Designing a minibinder against SUMO-1

The surface this binder covers on small ubiquitin-related modifier 1 (SUMO-1) runs from a partly hydrophobic patch of β-sheet across loops rich in glutamate to a short helix. Every structure and outcome here is a computed prediction, and none has been checked by experiment.

The target sequence is: MSDQEAKPSTEDLGDKKEGEYIKLKVIGQDSSEIHFKVKMTTHLKKLKESYCQRQGVPMNSLRFLFEGQRIADNHTPKELGMEEEDVIEVYQEQTGGHSTV

The starting binder, a helical protein of 87 residues, is: SNEMRRLRELIRMLIPSLLLREGLVRVPPSAEDEALIQYFMDQLSEREIRTSLELARKYGGQEGMIAIRRFLRIFVKRVIRRMRAQQ

The two are predicted to dock like this:
Amino acid sequence: MSDQEAKPSTEDLGDKKEGEYIKLKVIGQDSSEIHFKVKMTTHLKKLKESYCQRQGVPMNSLRFLFEGQRIADNHTPKELGMEEEDVIEVYQEQTGGHSTV
Amino acid sequence: SNEMRRLRELIRMLIPSLLLREGLVRVPPSAEDEALIQYFMDQLSEREIRTSLELARKYGGQEGMIAIRRFLRIFVKRVIRRMRAQQ
Repeated sequence: MSDQEAKPSTEDLGDKKEGEYIKLKVIGQDSSEIHFKVKMTTHLKKLKESYCQRQGVPMNSLRFLFEGQRIADNHTPKELGMEEEDVIEVYQEQTGGHSTV
Repeated sequence: SNEMRRLRELIRMLIPSLLLREGLVRVPPSAEDEALIQYFMDQLSEREIRTSLELARKYGGQEGMIAIRRFLRIFVKRVIRRMRAQQ
């Protein structure tokens, strides 16, 4: 029997686990990678605070980006369209880093 | 057009993030990583750009961005597979 599997041109996203939480990867300029499980509807302020606390830096000394978009404290993964395994990039706050102490 | 310029800017924001998701680039990208990002940008065909535009128009707003991102995720994986086949 000659059975040729059709190569899908589009990946099926239907294997996503049902649940209120997703895992996000937070990657800093030092290549450190910290994983967070967050609820799709929870403000990302807690993630930003936890990361800053682990790094020993003030909350306002870092900026957090998802796909080039700065993450505000009141943003949620749901409204930003985040999915399981998505990456948040962390950078030093360029224009006001020293002003935050 | 302005619509096409904005789409290309969006794609230029998305591709680096997708490569980071695949573990192929760093934060911030090195010079080598920037060359890789540009390589992936250069692999986009007119058909793939047109598909991205159609998704933006069909869904609009944030939903359009999500749809384009999912499409580009498939594109990125296809280019990676092609690169590995050339090893």

Each candidate makes its swaps in the current lead, the best binder so far, and replaces it only by ranking higher.

What does Ser17Asp + Arg73Glu + Ile74Val do? Binder Ser17, in helix 1, rests against target Glu67. In helix 4, Arg73 forms salt bridges with target Glu83 and Asp86, while Ile74 makes no lasting contact. The candidate ranks lower and has no reliable placement on the target. The new carboxylates probably repel the acidic loops.

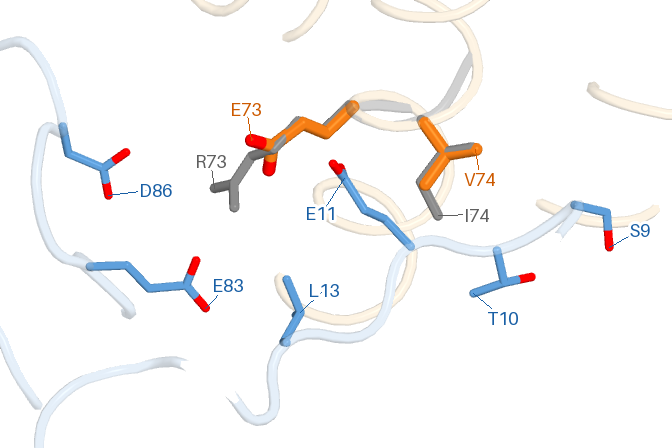
Ile74Val and Arg73Glu are overlaid on the earlier pose near target Glu83 and Asp86, with old side chains gray, new ones orange and target residues blue. Dashes in these pictures mark polar contacts in a single prediction; the text counts only contacts that most of the models share.

How about Val27Ile + Pro29Ile, in the loop after helix 1? Binder Val27 nestles among target Ile27, Gly28, Gln29, Glu89 and Tyr91, while binder Pro29 has no stable partner. These swaps are expected to hurt. Position 27 gains a backbone hydrogen bond to target Ser31 but keeps only Ile27 and Glu89 of its old partners. Added bulk or the loss of proline's stiffness may reshape the loop.

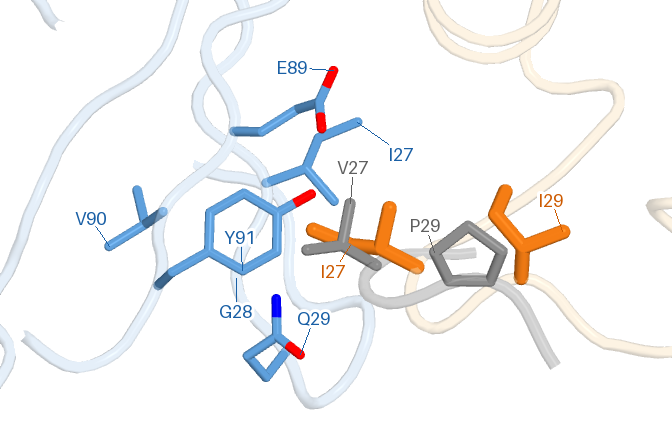
Val27Ile and Pro29Ile appear beside target Ile27, Gln29, Glu89 and Tyr91.

What follows from Gln62Val + Arg69Asn in helix 4? Binder Gln62 hydrogen-bonds to the backbone of target Glu79 and Leu80, and binder Arg69 lies against target Phe66 while pairing with Glu67 and Asp86. This candidate ranks higher and becomes the current lead. The pose shifts: Val62 only grazes the target, and Asn69 bonds to the backbone of target Glu67. Binder Ser17, Leu18 and Arg21 gain target Glu89, Glu67 and Glu83, respectively. The gain may come from this reseating more than from either side chain.

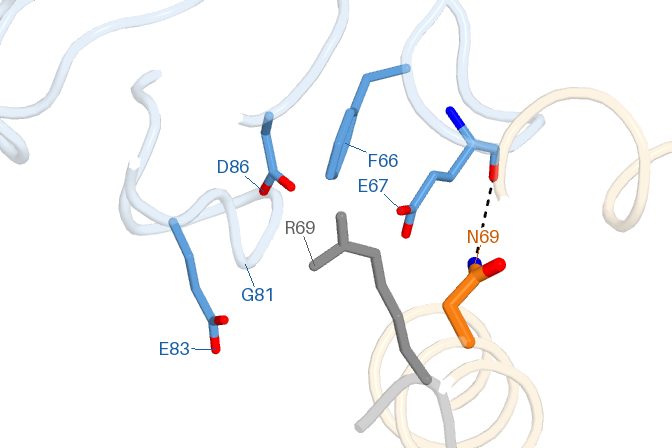
Arg69Asn is shown with target Phe66, Glu67 and Asp86.

Where does Glu32Gln + Val62Gln + Met65Arg land? Binder Glu32, in helix 2, has no regular contact, Val62 brushes target Gln69, Glu79 and Leu80, and binder Met65, in helix 4, covers target Gly68 and Gln69. It ranks far lower. Gln62 hydrogen-bonds to target Gln69, but binder Arg65 scarcely reaches the surface, and helix 1 loses contacts with target Ile27, Glu67 and Glu89. Those losses may outweigh the gains.

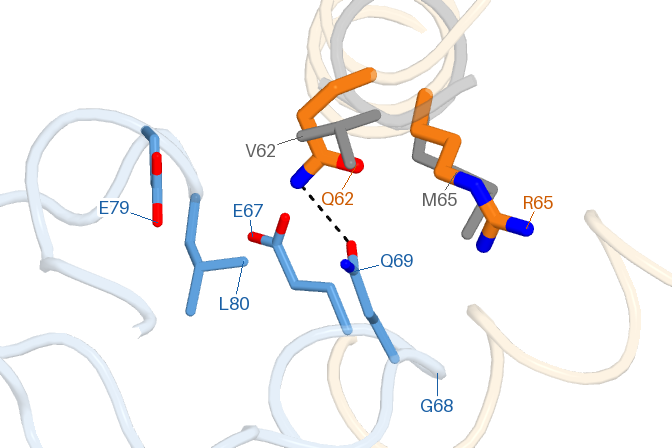
Met65Arg and Val62Gln face target Glu67, Gly68, Gln69 and Leu80.

What happens with Leu18Gly + Arg73Lys? Binder Leu18 leans on target Glu67, and binder Arg73 pairs with target Glu67, Glu83 and Asp86. The pair is expected to hurt badly, and no dependable pose emerges. Glycine may loosen helix 1, and lysine, though positive, may not span the acids as arginine's broad tip does.

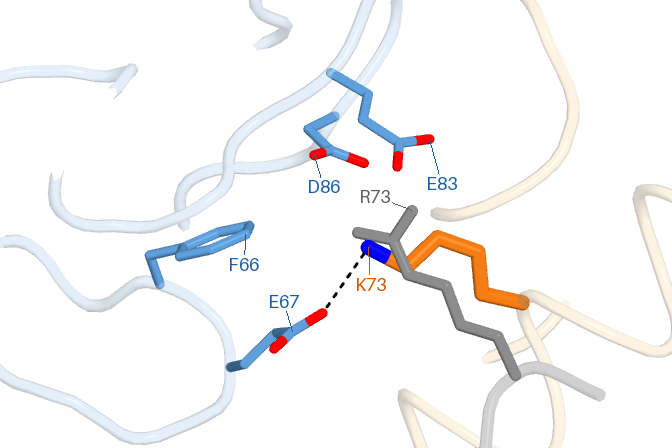
Arg73Lys sits near target Glu67, Glu83 and Asp86.

How does Val27Thr + Pro28Glu + Asn69Leu fare? Binder Val27 touches target Ile27, Gln29 and Ser31, binder Pro28 skims that same Gln29, and binder Asn69 bonds to the backbone of target Glu67. The candidate ranks far lower, without a settled pose. A more polar loop may suit the sheet poorly, and leucine's side chain cannot hydrogen-bond.

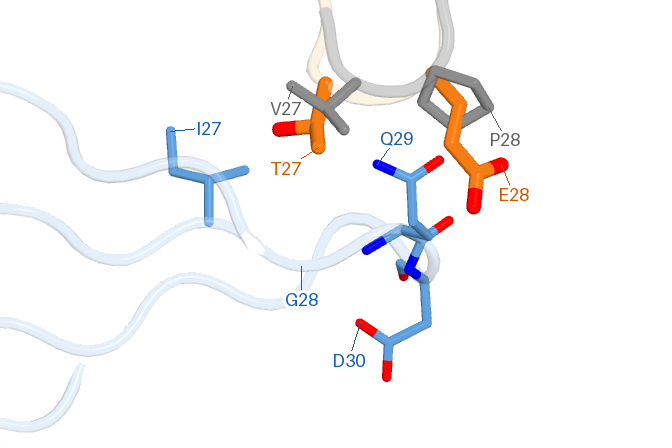
Val27Thr and Pro28Glu are overlaid on the earlier pose by target Ile27, Gln29 and Asp30.

And Pro16Ala + Val62Gln + Ile74Gly? Binder Pro16, in helix 1, and Ile74 have no persistent contacts, while Val62 lightly meets target Gln69, Glu79 and Leu80. This set ranks far lower, and its placement is uncertain. The old contacts do not explain the drop, though glycine could destabilize helix 4.

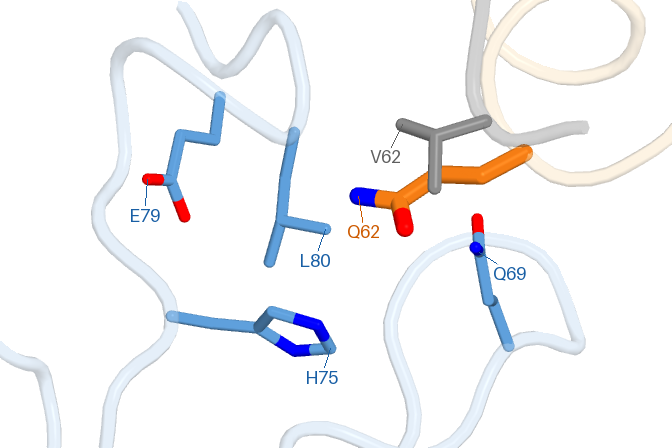
Val62Gln is drawn with target Gln69, His75, Glu79 and Leu80.

What comes of Ser17Lys + Asn69Tyr + Arg73His? All three binder positions touch target Glu67; Ser17 also bonds to target Glu89, and Arg73 pairs with target Glu83 and Asp86. The swaps are expected to hurt greatly, leaving no convincing pose. Mostly neutral histidine likely gives up the salt bridges, and the larger residues at 17 and 69 may crowd the interface.

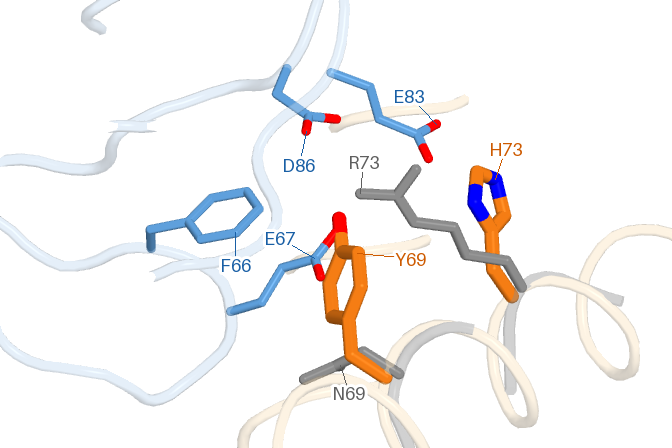
Arg73His and Asn69Tyr are overlaid on the earlier pose near target Glu67, Glu83 and Asp86.

Which way does Arg26Asn + Met65Tyr go? Arg26, in the binder's loop, just reaches target Ser31, and binder Met65 lies over target Gly68 and Gln69. It ranks far lower, with no trustworthy placement. A rigid ring may fit that target loop poorly, or the lost positive charge may matter.

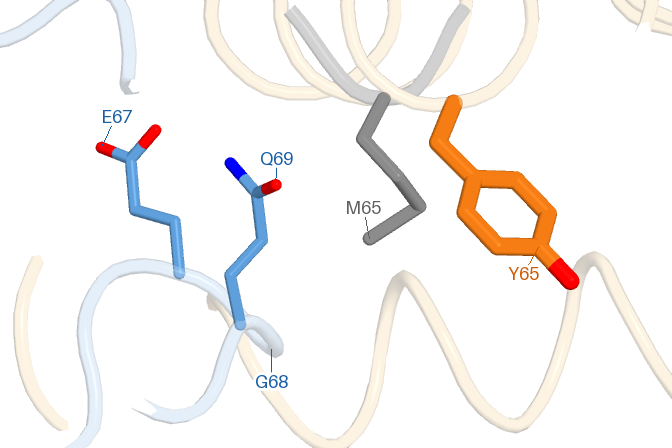
Met65Tyr is overlaid on the earlier pose beside target Glu67, Gly68 and Gln69.

What about Met65Arg + Asn69Arg? Binder Met65 still covers target Gly68 and Gln69, and binder Asn69 holds the backbone of target Glu67. The pair ranks higher and is carried forward. In a shifted pose, both arginines form salt bridges with target Glu67, and Arg69 also reaches target Glu83 and the backbone of Gly81. Matching charges probably helps, but Arg65 also appears in an earlier losing candidate, so its value may depend on its neighbors.

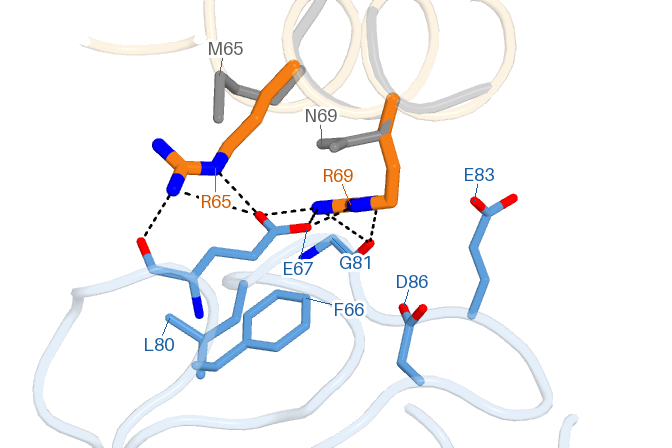
Asn69Arg and Met65Arg are shown near target Glu67, Gly81 and Glu83, with the old binder overlaid on the new pose.

What is the effect of Arg21Lys + Arg69Gly? Binder Arg21, in helix 1, bonds to the backbone of target Glu84 and touches Glu85 and Val87, while binder Arg69 engages target Glu67, Gly81 and Glu83. The result ranks far lower. Lys21 pairs with target Asp86, but binder Gly69 holds nothing and Arg65 loses its salt bridge. Weaker anchoring of helix 4 is a plausible cause.

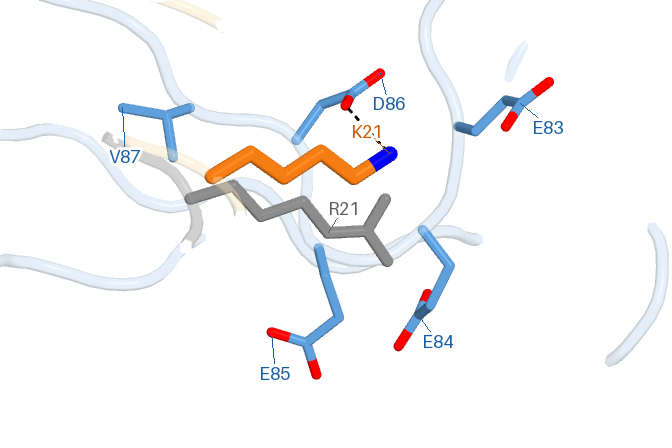
Arg21Lys lies along target Glu83 through Val87.

How does Arg69Asn + Arg70Asp compare? Both binder arginines pair with target Glu83, and Arg69 also holds target Glu67 and Gly81. These swaps are expected to hurt severely, and the pose is unresolved. Since Asn69 belongs to an earlier lead, suspicion falls on Asp70 facing an acid, though that swap is never tested alone.

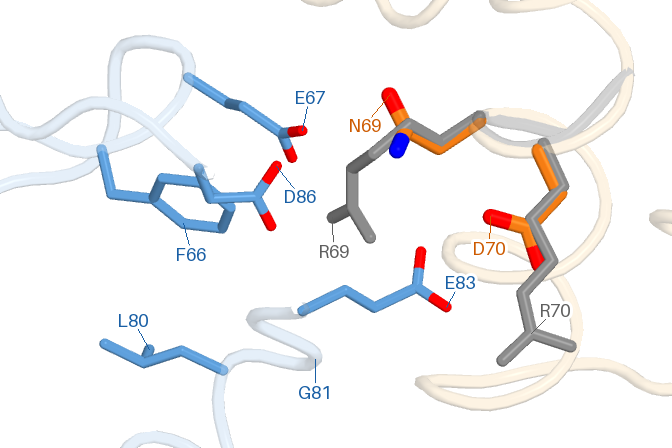
Arg69Asn and Arg70Asp are overlaid on the earlier pose near target Glu67, Glu83 and Asp86.

What does Val27Glu + Pro28Met + Arg65Asn bring? Binder Val27 fills the patch around target Ile27, Glu89 and Tyr91, while binder Pro28 and Arg65 meet target Gln29 and Glu67, respectively. It ranks far lower and finds no clear pose. The new glutamate probably repels target Glu89, and asparagine cannot keep the salt bridge at 65.

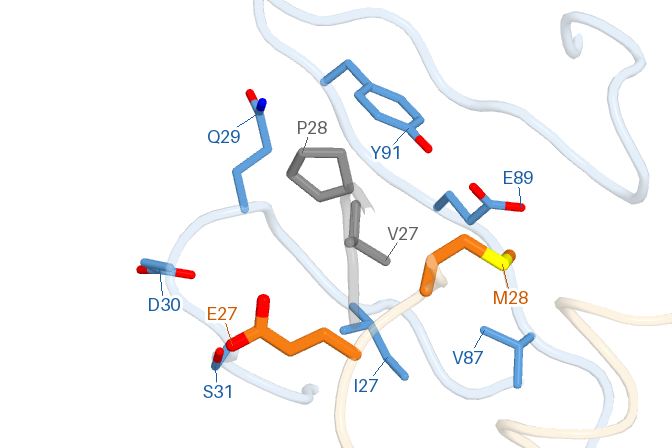
Val27Glu and Pro28Met are overlaid on the earlier pose by target Ile27, Gln29, Glu89 and Tyr91.

Where does Arg21Asn + Val27His + Ile66Arg stand? Binder Arg21 contacts target Glu84, Glu85 and Val87, binder Val27 occupies the sheet patch, and binder Ile66 rests on target Gly81. The candidate ranks far lower. Yet His27 keeps the patch and bonds to the backbone of target Val90, while binder Asn21 and Arg66 reach target Lys25 and Glu83, respectively. These contacts do not account for the fall.

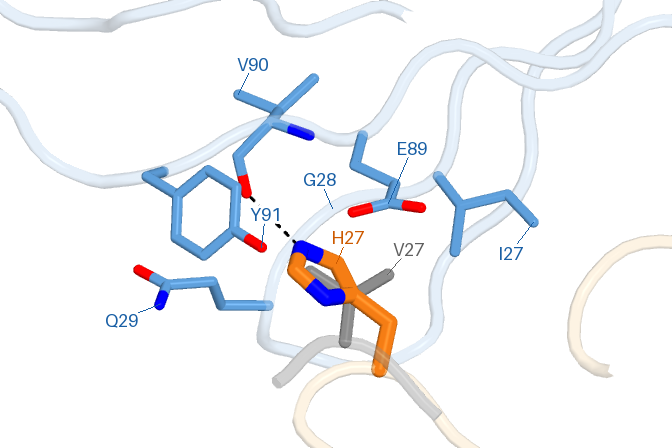
Val27His appears among target Ile27, Glu89, Val90 and Tyr91.

What happens with Met13Arg + Pro16Arg + Val62Gln? In binder helix 1, Met13 touches target Glu67 and Pro16 has no fixed partner, while binder Val62 skims target Lys78 through Gly81. The set is expected to help and becomes the current lead. Arg13 bonds to the backbone of target Glu67, and Arg16 forms a salt bridge with target Glu89 and a hydrogen bond with Tyr91. Binder Arg21 gains salt bridges too, while Gln62 stays marginal. The arginines are the likelier contributors, and removing proline may also steady the helix.

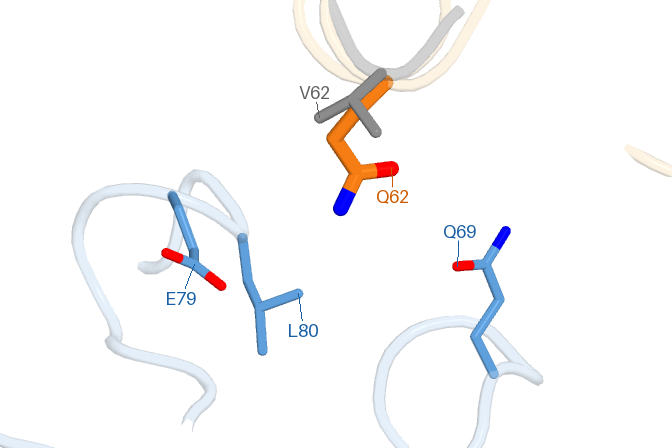
Val62Gln is shown near target Gln69, Glu79 and Leu80, with the old binder overlaid on the new pose.

How does Pro28Asn + Arg65Thr turn out? Binder Pro28 sits against target Gln29, and binder Arg65 grips both the backbone and the side chain of target Glu67. This candidate ranks far lower. Both replacements hardly reach their partners, and binder Arg13 stops packing against target Glu67. Threonine is probably too short, as well as uncharged, and the loop may miss proline's rigidity.

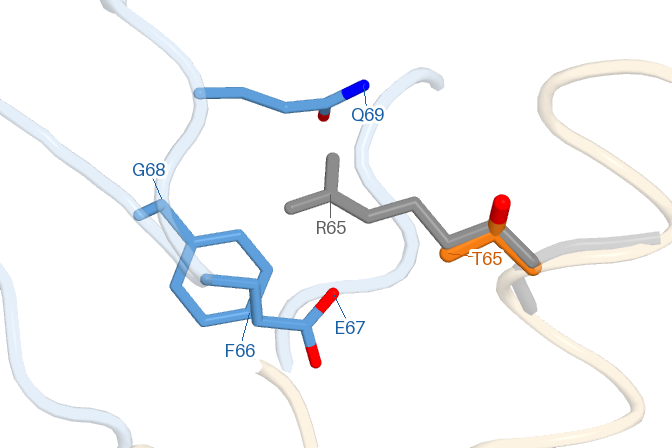
Arg65Thr is drawn beside target Phe66 through Gln69.

The best design overall is the lead produced by Met13Arg + Pro16Arg + Val62Gln, which ranks far higher than the start and has a confidently predicted interface. Positions 62 and 69 are back to their original residues, so the net change is Met13Arg + Pro16Arg + Met65Arg.

Its sequence is: SNEMRRLRELIRRLIRSLLLREGLVRVPPSAEDEALIQYFMDQLSEREIRTSLELARKYGGQEGRIAIRRFLRIFVKRVIRRMRAQQ

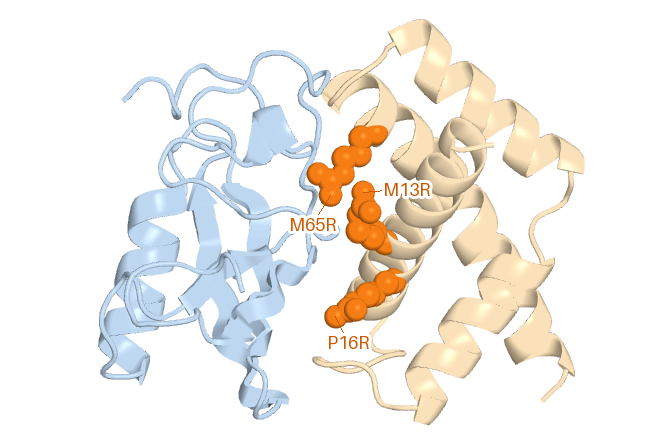
The final complex shows the target in pale blue and the binder in pale orange, with side chains that differ from the start as orange spheres.

The predictions favor long, positive side chains facing this target's acids. Binder Arg13, Arg65 and Arg69 gather around target Glu67, binder Arg21, Arg69 and Arg73 serve the loop carrying target Glu83 and Asp86, and binder Arg16 reaches target Glu89. Nonpolar packing completes the modelled interface, with binder Leu20 and a compact Val27 on the sheet, Pro28 against target Gln29, and Ile66 against target Leu80 and Gly81. Position 62 appears to contribute little directly.

Because the swaps come in groups, the cautions are inferences. The predictions lean against acids facing the acidic surface, glycine in the interface helices, larger or polar residues at 27, and shorter replacements for the contacting arginines, although asparagine at 69 is accommodated in a shifted pose.